# Substitutions in a minibinder against a HIRAN domain-containing protein

The target is a HIRAN domain-containing protein from Betaproteobacteria.

Target sequence: MRSALSALVLAFCAAAQAQPPEASVRLLVQRSTLAGYRHAEAKAVWAHLNPGDRLELWREPDNPHDGDAVRVAWNGRKLGYVPRAENAALAWAMDRGEVLHARISRMVEHRNGRRRLEFEVTIE

Starting binder sequence: MSKRKKSFEEEMEETREEVLSMLSGEEREEFKKLYKKYAGSSPALIFYAFMKELREELKRELAQ

Backbone model:
């Protein structure tokens, strides 16, 4: 317990206190599974997606189902949403003008044909 | 009846409580200092990510 806490604290403090020499440093804030993916659109879109592909995040503050909604798109095409249970932190940061980036981290096709798209969110 | 969606502030506090429940002694006090310093400041999102990672590591250690 002590060594795990010490290592993580040291890593965080170094990241929080260092003046990065480059503006391109990105810090991982979240991993999520795409929500709201529709089966009718999935087949065509899935064939074009690859791990590492950039995803676009769009705030939808006027979404009638969730004021924290964050839409996920690929090359301008809507894929779905950040899960409702996991979007509050991202919505908060985006509403403050923070720059978030997303990319596909893992794609899983189960034996029954169900598909999962996992993505990572980073902040600059 | 259904669960209400939590605000970011509620998620921060919940995560803080989970981490504190798994810490004691000097580690607990050190974490409290970090929370006070970073949870309300500009790197709050990064600190939230750090807390989630710490929580999972502590859970893993306690499961042994």

All structures and changes in binding described here are computed predictions rather than measurements.

## Step 1: K52N/L58S

K52N/L58S is predicted to impair binding severely, and the starting design stays the lead. In the binder's third helix, Lys52 has no stable target contact, while Leu58 rests against target Met1. The variant cannot be placed reliably on the target. Losing leucine's nonpolar surface may contribute, but the substitutions are not separated.

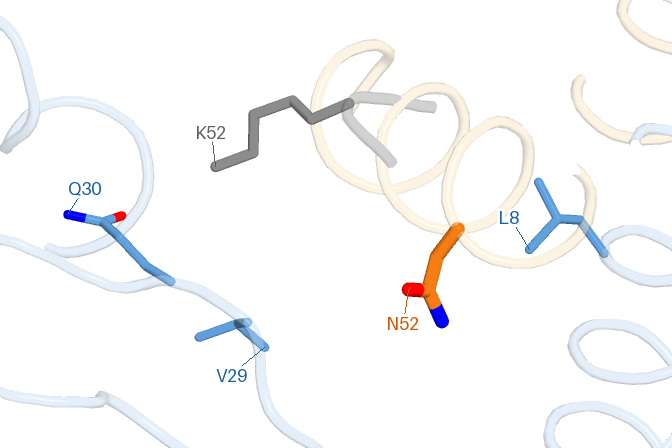
K52N overlaid on the earlier pose near target Leu8, Val29 and Gln30, with the old side chain gray, the new one orange and target residues blue. Only one of the repeated predictions is pictured each time, with dashes for its possible hydrogen bonds; the text goes by what most predictions agree on, which may be fewer bonds.

## Step 2: P43L/A44Y

With P43L/A44Y, predicted affinity rises, making this the current lead. Binder Leu43, in the loop before helix 3, reaches target Ala16, where proline had no lasting contact. Tyr44 keeps alanine's contact with target Trp92 and also packs against and hydrogen-bonds to Glu98. Both larger side chains plausibly help by covering more surface.

Elsewhere, binder Glu9 meets target Trp92, binder Lys5 hydrogen-bonds to the Arg84 backbone, and binder Glu27 forms a salt bridge with Arg2.

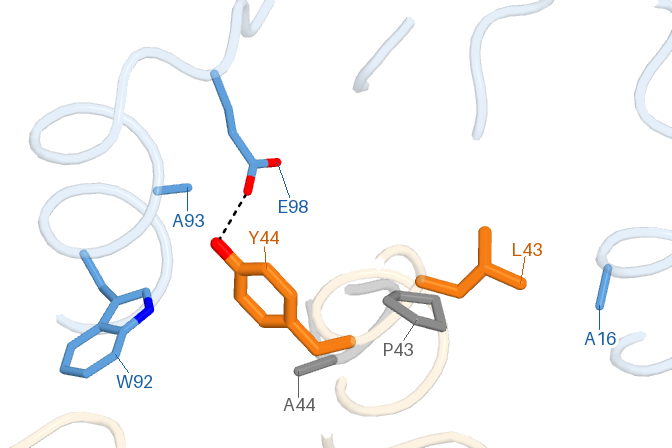
P43L/A44Y with target Ala16, Trp92, Ala93 and Glu98.

## Step 3: E9D/E26D/F50S/L54E

The predicted effect of E9D/E26D/F50S/L54E is strongly negative, and no dependable complex emerges. In the lead, binder Phe50 covers target Leu8, Val9 and Phe12, and binder Leu54 meets Leu5. Serine and glutamate probably suit this oily helical face poorly. Shortening binder Glu9 beside target Trp92 may add to the loss, whereas binder Glu26 has no regular partner.

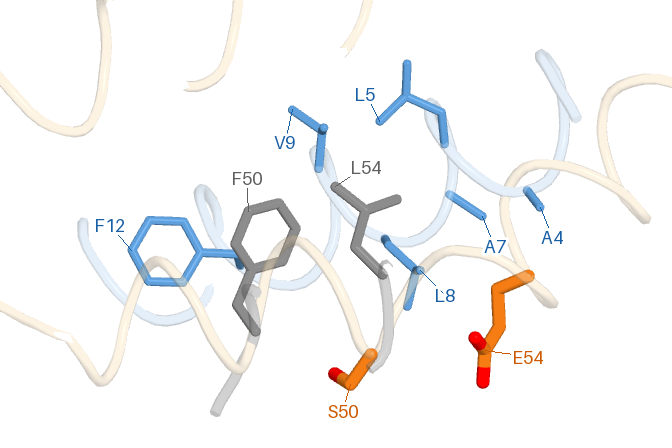
F50S/L54E overlaid on the earlier pose near target Leu5, Leu8, Val9 and Phe12.

## Step 4: S7I/Y44Q

S7I/Y44Q is predicted to impair binding and is dropped. Binder loop position 7 only grazes target Ala88 with either side chain. Gln44 still touches target Trp92 but loses tyrosine's packing and hydrogen bond with Glu98, and binder Glu9 leaves Trp92. The missing aromatic ring is the likelier cause.

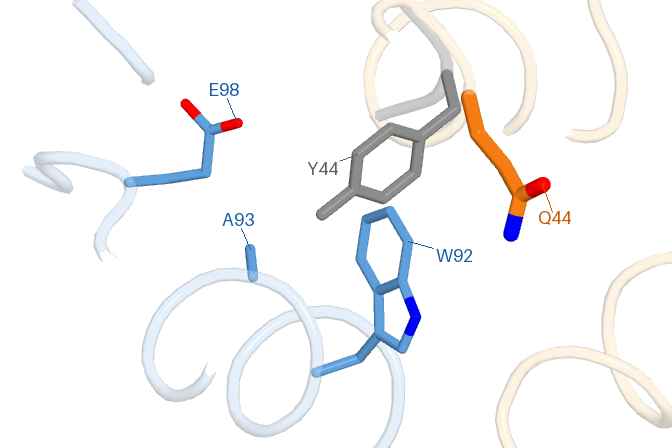
Y44Q with target Trp92, Ala93 and Glu98.

## Step 5: K5Q/Y48F

Predicted affinity falls sharply with K5Q/Y48F. In the binder's N-terminal loop, Gln5 still hydrogen-bonds to target Arg84 and Asn87, but lacks lysine's salt bridge to Asp68 and its packing against Asp66 and Arg84. Binder Phe48 contacts target Ala89 as tyrosine did. This suggests that neutral hydrogen bonds cannot replace a positive charge beside the aspartates.

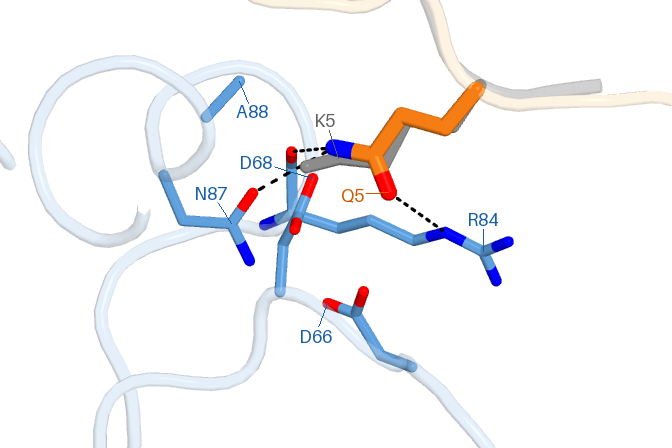
K5Q with target Asp66, Asp68, Arg84 and Asn87.

## Step 6: E9Y/Y38I/F47W/F50I

E9Y/Y38I/F47W/F50I has a large negative predicted effect, leaving the binding pose uncertain. In the lead, binder Tyr38 in helix 2 joins Phe47 and Phe50 around target Phe12, while binder Glu9 lies against Trp92. The replacements around Phe12 are all hydrophobic, so shape may be the problem: isoleucine lacks a flat ring, and tryptophan needs more room.

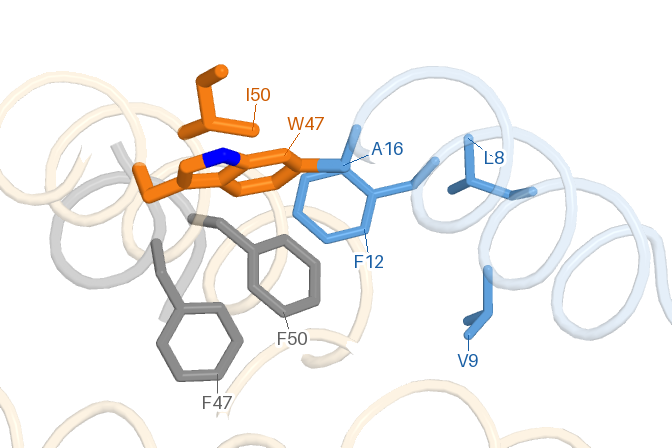
F47W/F50I with target Leu8, Val9, Phe12 and Ala16.

## Step 7: E30L/Y44A/F50Y/E61R

For E30L/Y44A/F50Y/E61R, predicted affinity drops steeply. Binder Tyr50 keeps target Phe12 but trades Leu8 and Val9 for Ala11 and Ala15, perhaps because its hydroxyl fits the original site poorly. Binder Ala44 loses target Glu98, and binder Arg61 exchanges packing and a backbone hydrogen bond at Met1 for contact with Ala4. Binder Leu30 remains peripheral.

The contacts that binder Lys5, Glu9 and Glu27 gained in step 2 also disappear, so the cost may be spread widely.

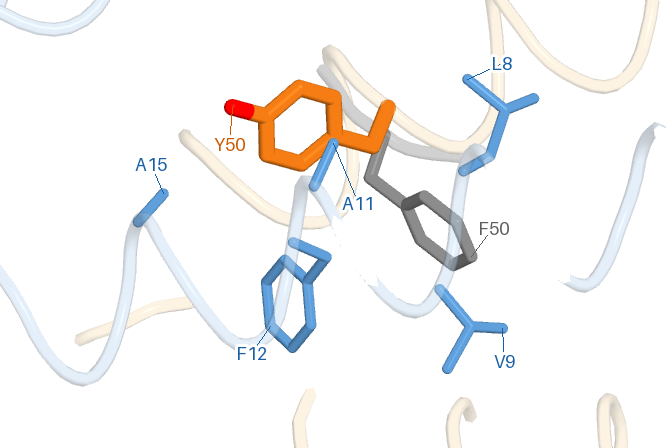
F50Y with target Leu8, Val9, Ala11, Phe12 and Ala15.

## Step 8: E30K/L54S

E30K/L54S is predicted to impair binding heavily and yields no trustworthy pose. Binder Glu30 only brushes target Val9 in the lead, whereas binder Leu54 sits against Leu5. As in step 3, a polar residue at 54 may deprive the target helix of a hydrophobic partner, though the charge reversal could also matter.

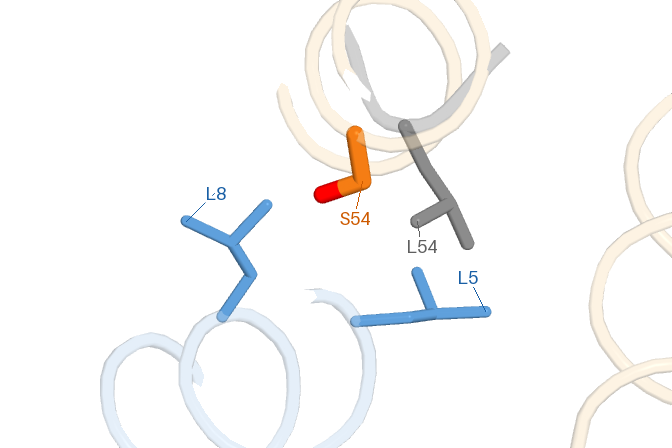
L54S with target Leu5 and Leu8.

## Step 9: E9N/F47M

The predicted effect of E9N/F47M is strongly negative. Binder Asn9, in helix 1, no longer reaches target Trp92. Binder Met47 still meets target Phe12, but without an aromatic ring. Packing also lapses between binder Lys5, Leu34 and Glu57 and target Asp66, Val9 and Leu8, respectively, suggesting a generally looser fit.

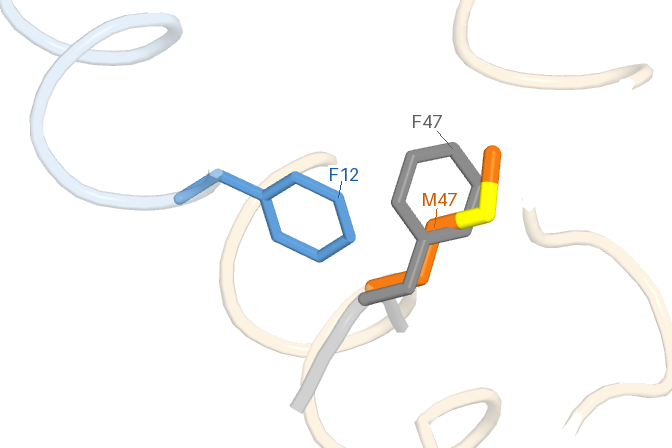
F47M with target Phe12.

## Step 10: E9K/K32E

E9K/K32E is predicted to improve binding and becomes the current lead. Binder Lys9 lies against target Trp92 as glutamate did, and binder position 32 in helix 2 has no persistent target contact before or after. These contacts do not explain the gain. One possibility is that lysine's long chain and positive charge suit the indole ring better.

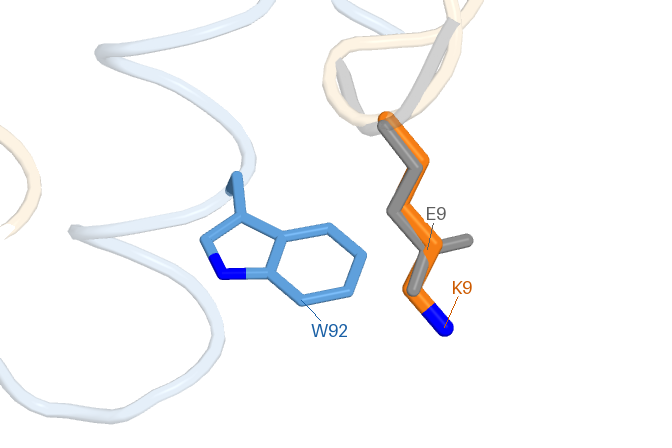
E9K with target Trp92.

## Step 11: E30Q/Y44F

Predicted affinity falls greatly with E30Q/Y44F, and the complex is poorly defined. In the current lead, binder Glu30 contacts target Met1, and binder Tyr44 contacts Trp92 without its earlier hydrogen bond to Glu98. The substitutions remove only a charge and a hydroxyl, and these contacts leave the size of the loss unexplained.

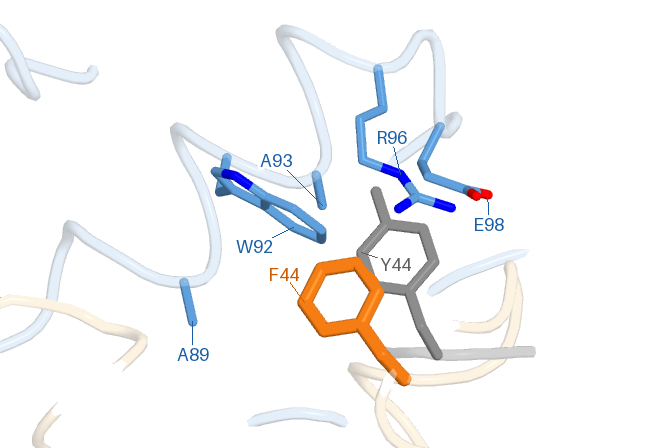
Y44F with target Trp92, Arg96 and Glu98.

## Step 12: Y48A/F50L

Y48A/F50L is predicted to impair binding severely, with no reliable placement of the binder. Two rings leave helix 3: Tyr48, which covers target Ala89, and Phe50, which spans target Leu8, Val9 and Phe12. The smaller replacements probably leave gaps despite being nonpolar.

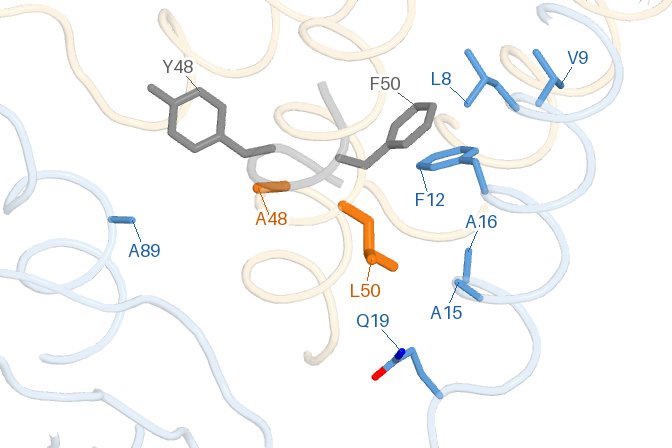
Y48A/F50L with target Leu8, Val9, Phe12 and Ala89.

## Step 13: E11L/K36E/S42P/L54F

E11L/K36E/S42P/L54F has a positive predicted effect and is carried forward as the current lead. Binder Phe54 spans target Leu5, Leu8 and Val9, where leucine reached only Leu5. This broader hydrophobic cover is the most plausible source of the gain, though it is not isolated. Binder Leu11 just skims target Ala88, and binder positions 36 and 42 still lack stable target contacts.

Binder Glu57 and Leu58 now meet target Leu5, and binder Lys5 adds a salt bridge to Asp66. Binder Glu27 and Leu34 lose their packing with target Leu5 and Val9, respectively.

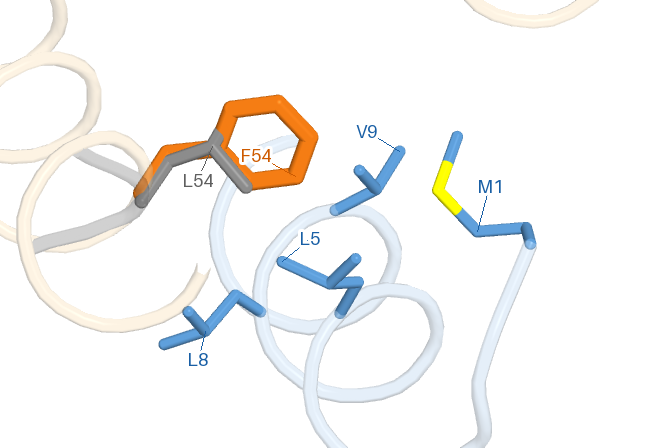
L54F with target Met1, Leu5, Leu8 and Val9.

## Step 14: K5Y/A49D

With K5Y/A49D, predicted affinity falls sharply and no convincing pose remains. Tyrosine cannot reproduce binder Lys5's salt bridges to target Asp66 and Asp68. Aspartate puts a charge where binder Ala49 meets the nonpolar Val29 on a target strand. Either mismatch could be costly.

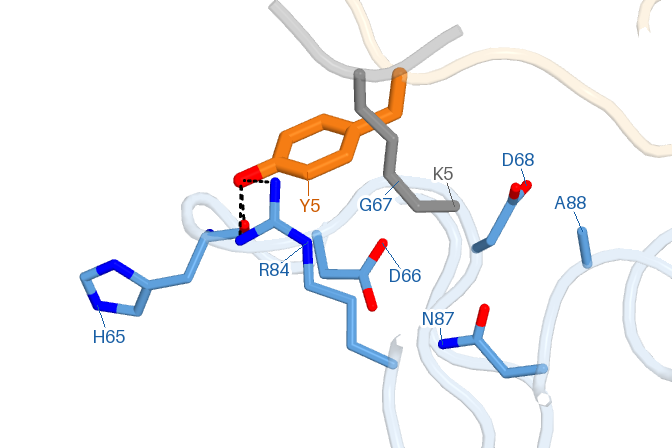
K5Y with target Asp66, Asp68, Arg84 and Asn87.

## Step 15: L45M/F47V

The predicted effect of L45M/F47V is large and negative, and the binder's placement is unresolved. Binder Leu45 normally fits among target Val29, Ala89 and Ala93, where flexible methionine may sit less snugly. Like methionine in step 9, valine at binder position 47 offers target Phe12 no aromatic partner.

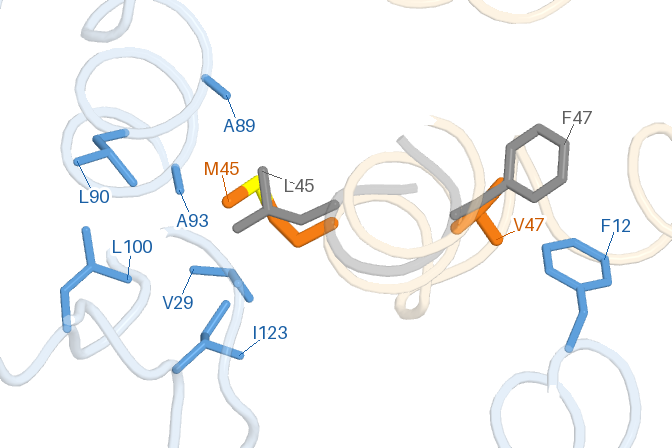
L45M/F47V with target Phe12, Val29, Ala89 and Ala93.

## Step 16: L11I/E27Y

L11I/E27Y is predicted to impair binding, so the lead stands. Binder position 11 remains marginal beside target Ala88. In helix 2, binder Glu27 contacts target Met1 and forms a salt bridge with Arg2, while Tyr27 holds no lasting contact. The lost charge pair is the likely explanation.

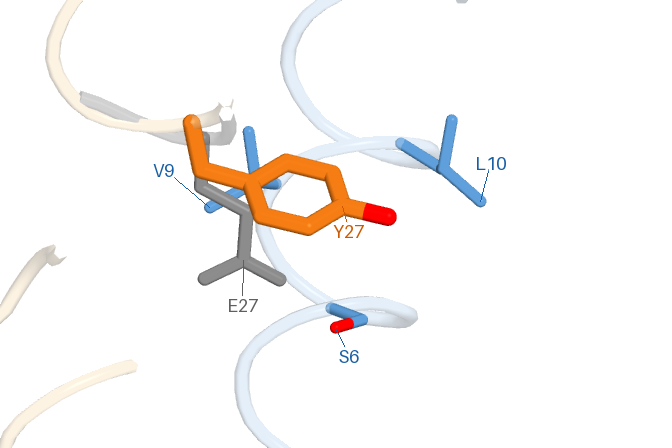
E27Y near target Ser6, Val9 and Leu10, with the old binder overlaid on the new pose.

## Step 17: Y44A/A49Y/F54L/E61R

Predicted affinity falls steeply for Y44A/A49Y/F54L/E61R. Binder Tyr49 keeps target Val29, adds Gln30 and Ala89, and hydrogen-bonds to Gln30. However, binder Leu54 loses target Val9, and binder Ala44 offers Trp92 less surface. Binder Arg61 gives up glutamate's salt bridge to target Arg2 and only grazes Leu5.

Binder Glu27 also loses its bridge to Arg2, and binder Glu57 and Leu58 leave target Leu5. New helix 2 contacts with target Leu5 and Val9 apparently do not compensate.

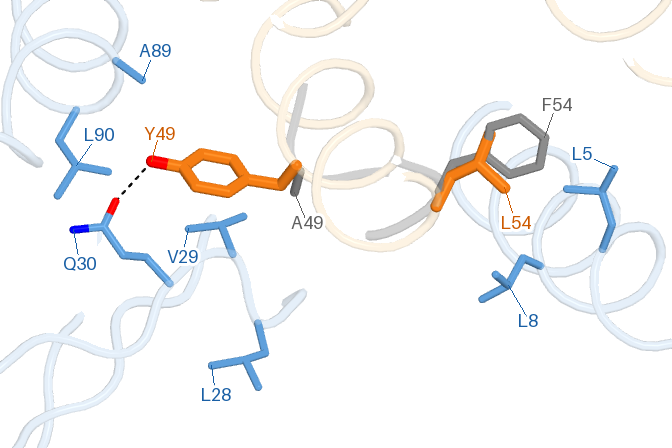
A49Y/F54L with target Leu5, Leu8, Val29, Gln30 and Ala89.

## The resulting design

The best design is the lead from step 13, combining P43L/A44Y, E9K/K32E and E11L/K36E/S42P/L54F. It is predicted to bind far better than the starting design, and its interface is modelled with confidence.

Final binder sequence: MSKRKKSFKELMEETREEVLSMLSGEEREEFEKLYEKYAGSPLYLIFYAFMKEFREELKRELAQ

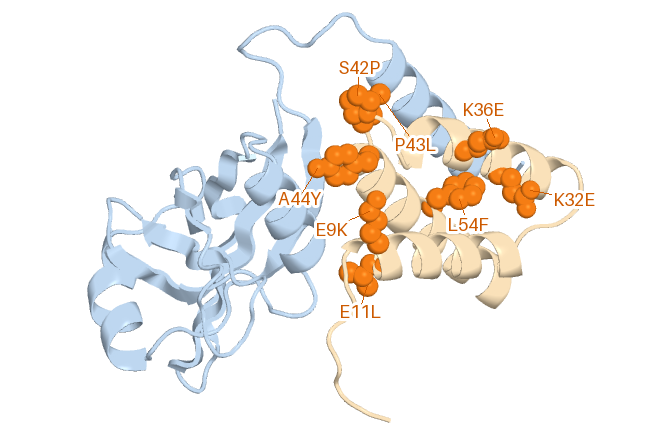
The final complex, with the target pale blue, the binder pale orange and side chains that differ from the start as orange spheres.

## What this target wants from a binder

The predictions favor aromatic cover for the target helix bearing Leu5, Leu8, Val9 and Phe12: phenylalanine at binder positions 47, 50 and 54, with Tyr38 and Ile46 alongside and Leu43 reaching target Ala16. Around target Val29, Ala89 and Trp92, they favor binder Phe8, Tyr44, Leu45, Tyr48 and a small Ala49, with Lys9 against the indole.

At the edges, the models favor complementary charges: binder Lys5 for target Asp66 and Asp68, and binder Glu27 and Glu61 for target Arg2.

They disfavor removing those charges, placing polar residues at binder positions 50 or 54, and replacing the rings at 44, 47, 48 or 50, even with similar ones. Every substitution came in combination with others, so these preferences for individual positions remain inferences.